User: The target is a carboxymuconolactone decarboxylase family protein from Paenibacillaceae.

Target sequence: MQNHMPKMVESYHHFTAECFREGALSASEKQLIALGISLINNNEVCTYYHVEEALQHGATQEQVLEAAAVAAALGGGHAMSQGVTRVQEALHQAGKTVQ

Starting binder: SPEQTRAVLEAVKQFLADVESQLSAMKNEIDMAKEREGGNPSELLKEMINFYDSMAEVADSAKEIIAALENGEPVAPELLNEFLDKALALL

The predicted pose of the binder on its target:
Amino acid sequence: MQNHMPKMVESYHHFTAECFREGALSASEKQLIALGISLINNNEVCTYYHVEEALQHGATQEQVLEAAAVAAALGGGHAMSQGVTRVQEALHQAGKTVQ
Amino acid sequence: SPEQTRAVLEAVKQFLADVESQLSAMKNEIDMAKEREGGNPSELLKEMINFYDSMAEVADSAKEIIAALENGEPVAPELLNEFLDKALALL
């Protein structure tokens, strides 16, 4: 079923437009933040979009790579940290220690 | 016990799913960065590739553990220790 909520859609689009407008952070810096969020969420479509938007607003290729590297470090690190904890807890509950 | 084995299997599967999600995102960005740089990779890109490769090794180790547990086979102690050691080295 298609559910159209024009007022909510218009309000959301207005909110997002204001979020990405030039302000205390530049428009390119806001696009780089969005790139990092998109990478952690593994949202490929948004990742491509925000790379292009950042470049169009004056971000350098080096800045794009740095933003991506920050996201990789945090996303990868968090996956490892949480995962190790879960496995170690499961091993303790199982009464097995193979280390 | 079968209940304890299932709990370990579930934990390793969740680990693998989370790591593979991050690997997929990193792979896409690495590929785009290679295209943008067009030549010799920057030092930061090389470090990102190294991090990706290290995570992929942990994922491969997790897959071996999962395969053994799903087949009802014992997990070699050195395989489990290697998996945990590799994962902890990235923290």

All structures and binding effects here are computed, not measured, with a model's interface score deciding each comparison.

What does N81T, in the binder's third helix, do?

Model: It leaves the score about where it was. Neither asparagine nor threonine keeps a steady contact with the target here, so the swap probably has little to act on. The starting binder remains the working design.

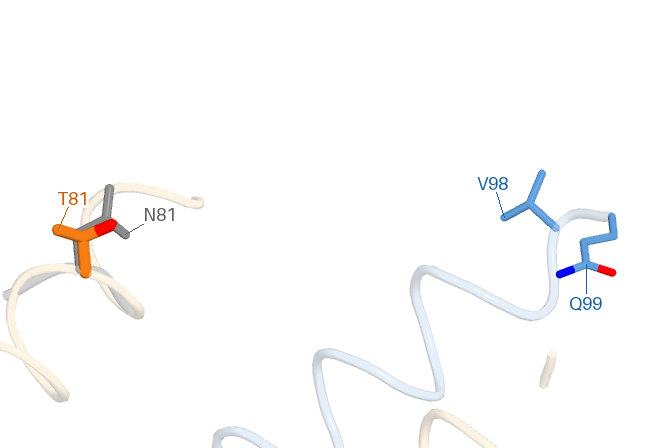
The N81T swap with target V98 and Q99, showing the old side chain in gray, the new one in orange and target residues in blue. Dashes in these pictures mark polar contacts in a single prediction; the description keeps to bonds found in a majority of the models.

User: What about F15H, in the first helix?

Model: That variant is inferior by the score and is dropped. F15 lies against target M80, G83 and V84. Histidine keeps M80 and G83 and adds a hydrogen bond to the backbone of target A79, but loses V84. The new bond probably does not repay the cost of burying a polar ring in a nonpolar patch.

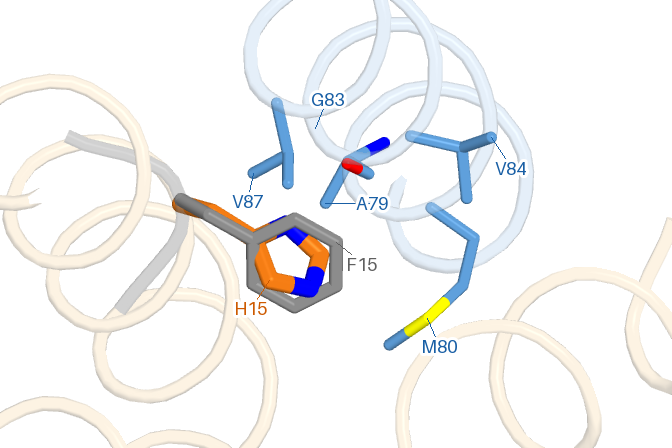
F15H beside target A79, M80, G83 and V84.

User: And V8Y in the first helix, together with N81W?

Model: By the score, the pair is far inferior and is discarded. V8 nestles against target A90 and L91, whereas the variant cannot be placed on the target with confidence. Tyrosine may be too large for the valine's space, though the tryptophan could share the blame.

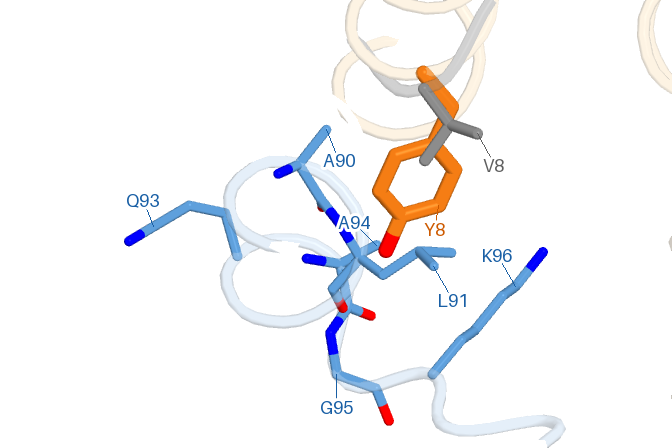
V8Y, with the variant laid onto the earlier design's pose, near target A90, L91 and A94.

User: How do R36L in the first helix and L88R in the third fare?

Model: They come out about level with the working design, which stays. L36 still touches target Q61 and adds a backbone hydrogen bond to it. R88 keeps the contact with target V84, plausibly through the nonpolar stem of arginine. Elsewhere, gains and losses may cancel: binder E29 reaches target L39, for example, while binder M32 leaves target Y48.

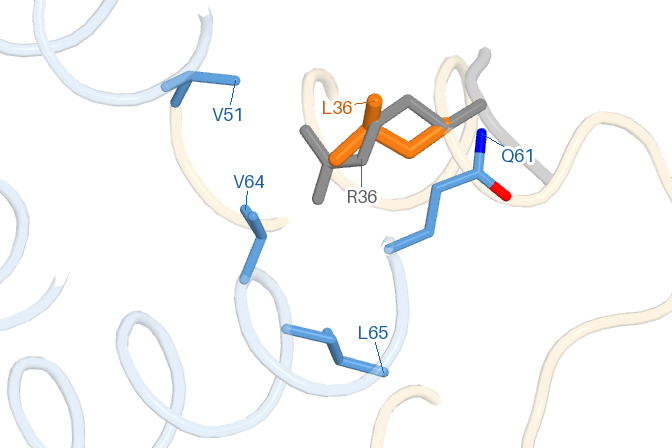
R36L with target V51, Q61, V64 and L65.

User: Suppose two alanines become acidic, with A11E in the first helix and A87D in the third.

Model: The result is inferior by the score, so both alanines stay. E11 keeps the contacts with target R86 and V87 and forms a salt bridge to R86. A87 grazes target M80 and V84, but D87 has no stable partner, and binder L90 also loses M80. A charge beside that nonpolar patch may be costly, although neither swap is tested alone.

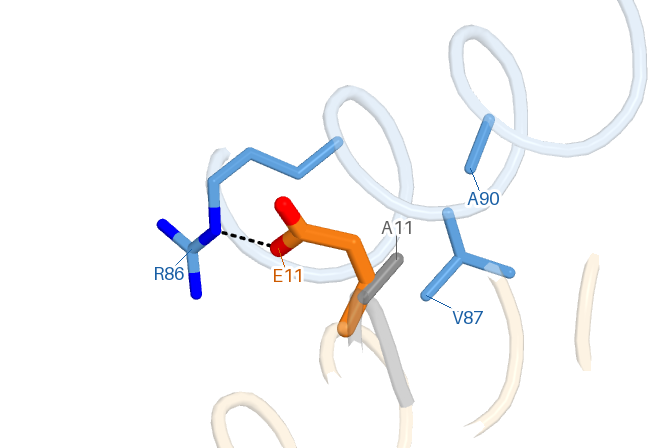
A11E next to target R86, V87 and A90.

User: What does A11M do by itself?

Model: It makes the design far inferior by the score and is not kept. Alanine sits against target R86 and V87, and with methionine no reliable binding arrangement is predicted. A small residue seems to suit this position, though glutamate does fit in the previous variant, so length alone is not the full explanation.

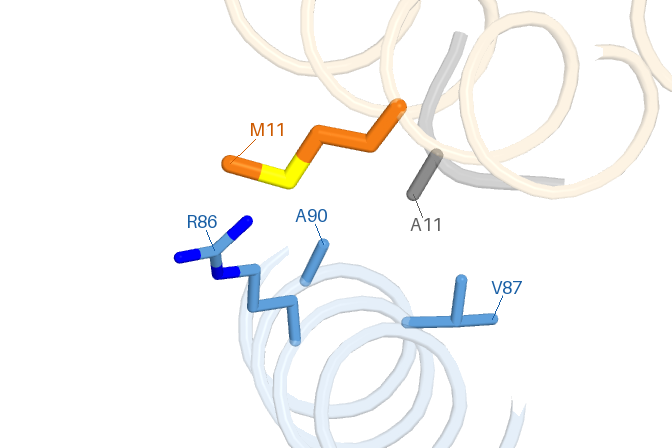
A11M with target R86, V87 and A90.

User: And A87F alone?

Model: This too is far inferior by the score, and A87 stays. Alanine only brushes target M80 and V84, and with phenylalanine the binder's placement becomes uncertain. The ring probably crowds the interface or the binder's own helices. A light contact need not mean there is room to fill.

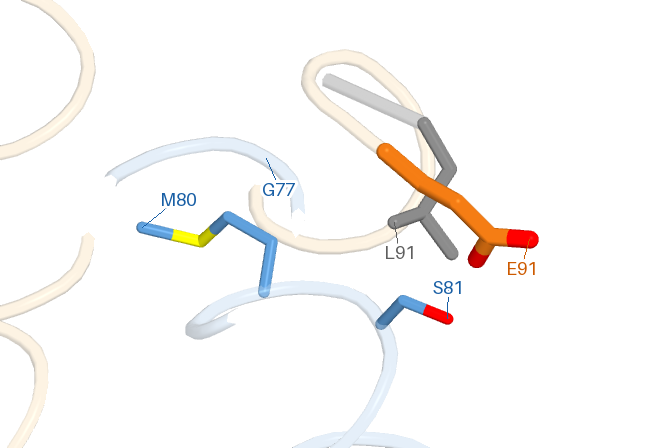
A87F near target M80, S81 and V84.

User: What happens with S42P, in the loop after the first helix, plus L91E at the binder's end?

Model: The score hardly moves, and neither is adopted. Proline rests more fully on target L65 than serine does, while E91 keeps target S81 but gives up M80. The effects may offset each other, or both loop positions may matter little.

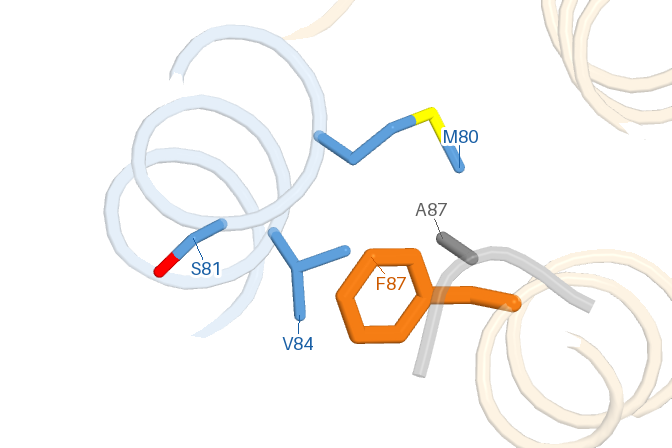
L91E alongside target G77, M80 and S81.

User: How about R36K with V58G, in the first and second helices?

Model: Together they are inferior by the score and are set aside. Lysine preserves the contact with target Q61, but glycine loses the one with M80. Binder V8, V12 and V19 also lose target A90, V87 and M80, respectively, despite new contacts elsewhere. Glycine may loosen the helical bundle, but its effect cannot be separated from the lysine's.

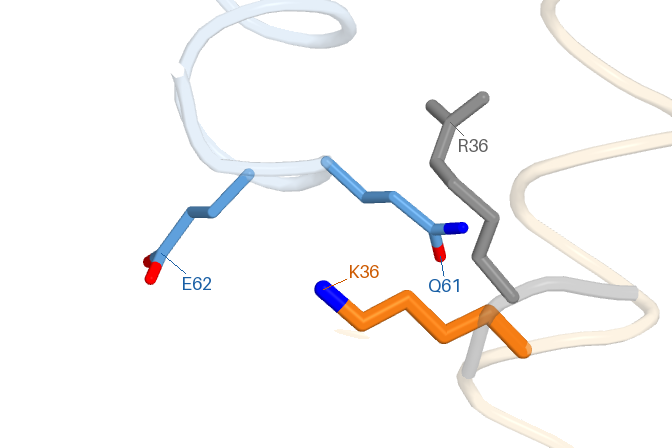
R36K, with the old binder laid onto the new pose, near target Q61 and E62.

User: What does F15M give?

Model: It gives a variant that is superior by the score and becomes the working design. Methionine holds on to target M80 and G83 and loses V84, so the contacts alone do not explain the gain. Histidine loses V84 too, with the opposite outcome. A reasonable inference is that this patch favors a nonpolar side chain, and that a flexible one fits more easily than a rigid ring.

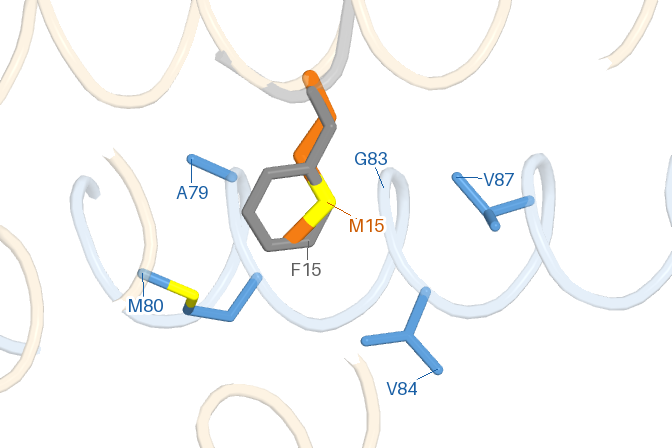
F15M among target A79, M80, G83 and V84.

User: On that background, what about Q14L in the first helix with V58M?

Model: The combination is inferior by the score and is not carried forward. L14 leans on target R86, which glutamine only skims, but M58 lacks the valine's steady contact with target M80. Binder V19 shifts from target M80 to A79, and binder F83 loses target V87. Both variants that replace V58 fare worse, which suggests valine fits well there, though each carries another swap.

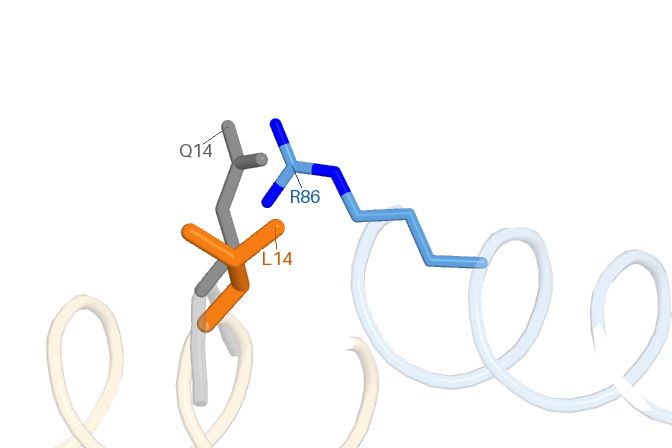
Q14L beside target R86.

User: What comes of the neighboring swaps N28L and E29I in the first helix?

Model: By the score they are superior, and both join F15M in the working design. N28 touches only target E44, while leucine also reaches T47 and Y48. I29 keeps target A68 and adds L39, placing a hydrocarbon where a charge faced nonpolar residues. Binder R36 also gains a salt bridge to target E52, and binder M48 meets target L65. Better nonpolar matching is a likely reason, but this variant does not show which swap supplies it.

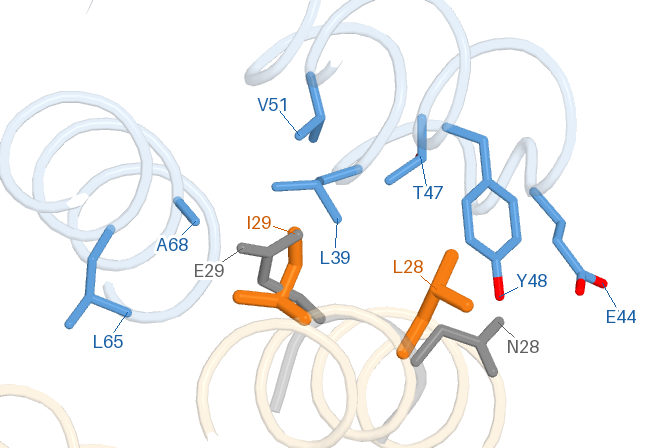
E29I and N28L with target L39, E44, T47, Y48 and A68.

User: Does S24N in the first helix, paired with L88V, change anything?

Model: The score is essentially unchanged, so the working design stands. Position 24 makes only glancing contact with target N42 either way, and valine reaches target V84 as leucine does.

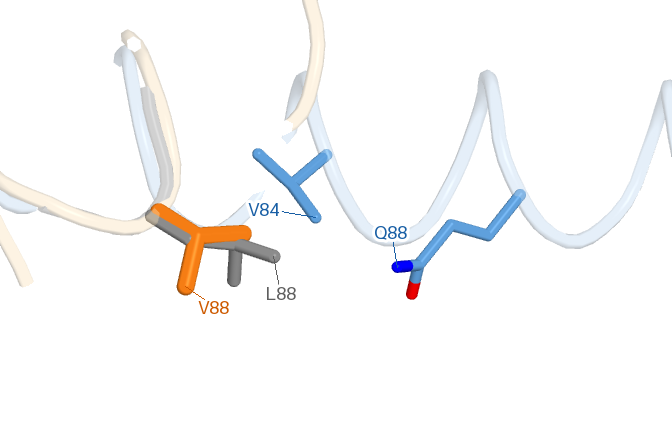
L88V near target V84 and Q88.

User: And L28F with L90M in the third helix?

Model: This variant roughly ties with the working design and is not adopted. F28 covers the same target residues as leucine, E44, T47 and Y48, and M90 stays on target M80. The larger ring is accommodated but finds no new partner.

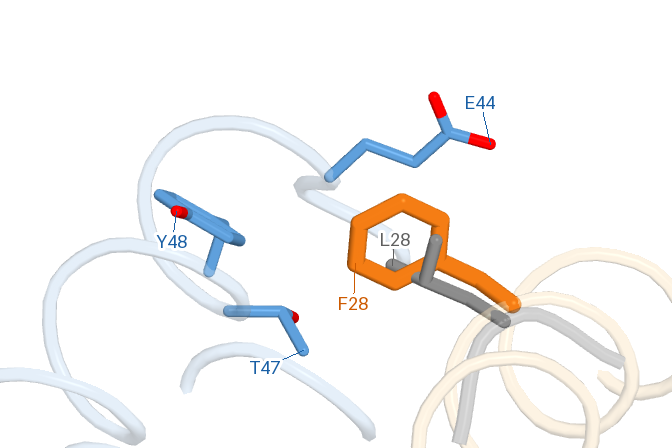
L28F against target E44, T47 and Y48.

User: What if L28N restores the original asparagine?

Model: The design scores about the same, even though asparagine loses target T47 and Y48 and keeps only E44. Because I29 is still present, this points to E29I as the main source of the earlier pair's gain. L28 stays in the working design, but its extra contacts appear to add little.

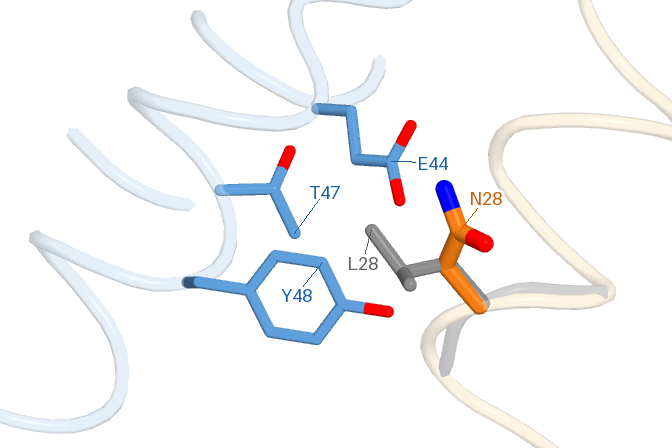
L28N with target E44, T47 and Y48.

User: How does L45F in the second helix do with L88M?

Model: It is neither superior nor inferior by the score, and both leucines stay. F45 settles onto target L65, which leucine scarcely reaches, and M88 keeps target V84. The salt bridge from binder R36 to target E52 disappears, so it is either compensated for or of minor importance.

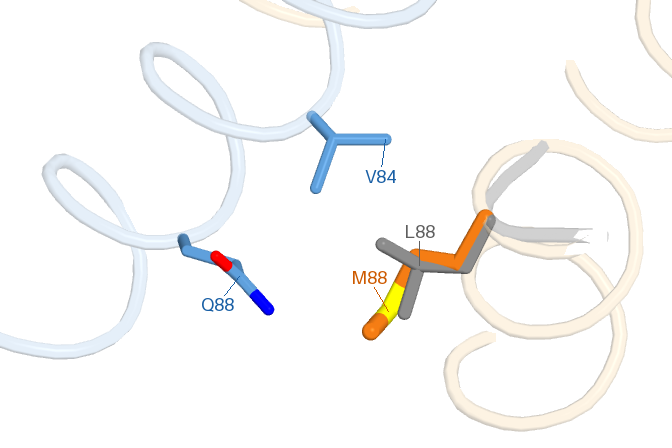
L88M beside target V84 and Q88.

User: What about M26E and L28Y, both in the first helix?

Model: The score shows no real difference, and the working design is retained. E26 touches target A72 as methionine does. Y28 keeps target E44, T47 and Y48 and adds a hydrogen bond to N42, while a few contacts elsewhere come and go. The added bond brings no net predicted benefit in this pairing.

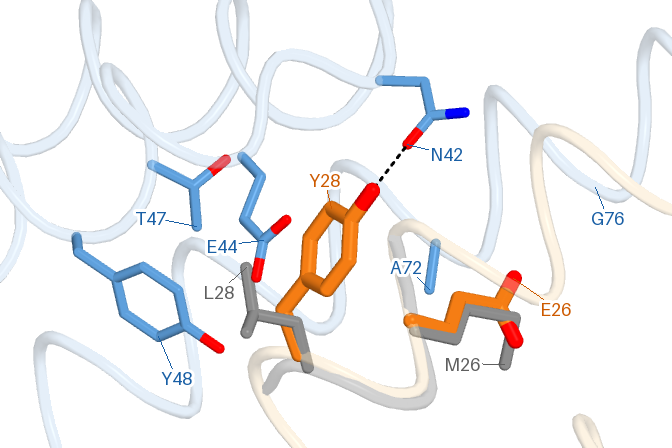
L28Y and M26E with target N42, E44, T47, Y48 and A72.

User: And L90M on its own?

Model: It is on a par with the working design, so L90 stays. Both side chains lie against target M80, and their similar size and nonpolar character probably make them interchangeable here.

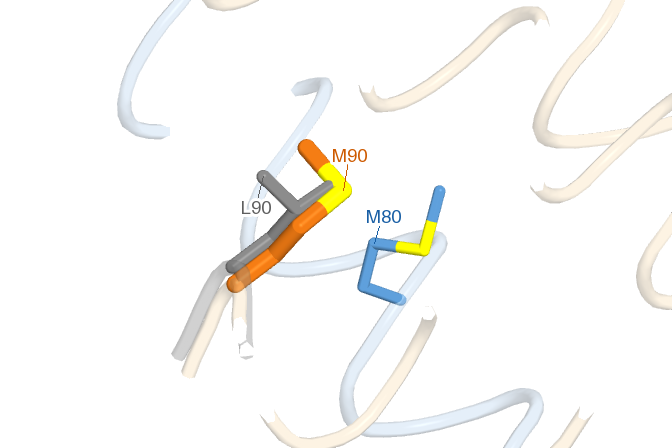
L90M next to target M80.

User: Which design is best overall, and what does this target want from a binder?

Model: The best carries F15M, N28L and E29I. It is far superior to the start by the score, and its interface is predicted with confidence.

Final binder: SPEQTRAVLEAVKQMLADVESQLSAMKLIIDMAKEREGGNPSELLKEMINFYDSMAEVADSAKEIIAALENGEPVAPELLNEFLDKALALL

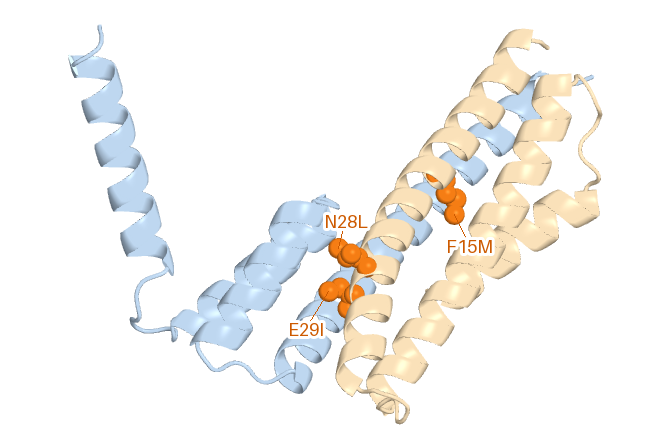
The whole final complex, with the target in pale blue, the binder in pale orange and side chains that differ from the start as orange spheres.

The predictions favor a largely nonpolar face built around the binder's first helix. The clearest preferences are a flexible, nonpolar methionine at 15, against target M80 and G83, and a hydrophobic residue such as isoleucine at 29, against target L39 and A68. Binder V19, M55, V58 and L90 also gather around target M80, while binder V8, A11, V12 and F83 cover the stretch from target R86 to L91. Polar contacts accompany these, from binder D18 to target R86 and from binder S21 to target N42, though no swap tests them directly.

Binder positions 28, 88 and 90 tolerate the alternatives tried, and extra contacts at 28 bring no clear gain. The predictions favor keeping alanine at 11 and 87 and, less certainly because the swaps are paired, valine at 8 and 58. They argue against bulky side chains at those alanine sites and against a polar ring at 15, even one that gains a hydrogen bond.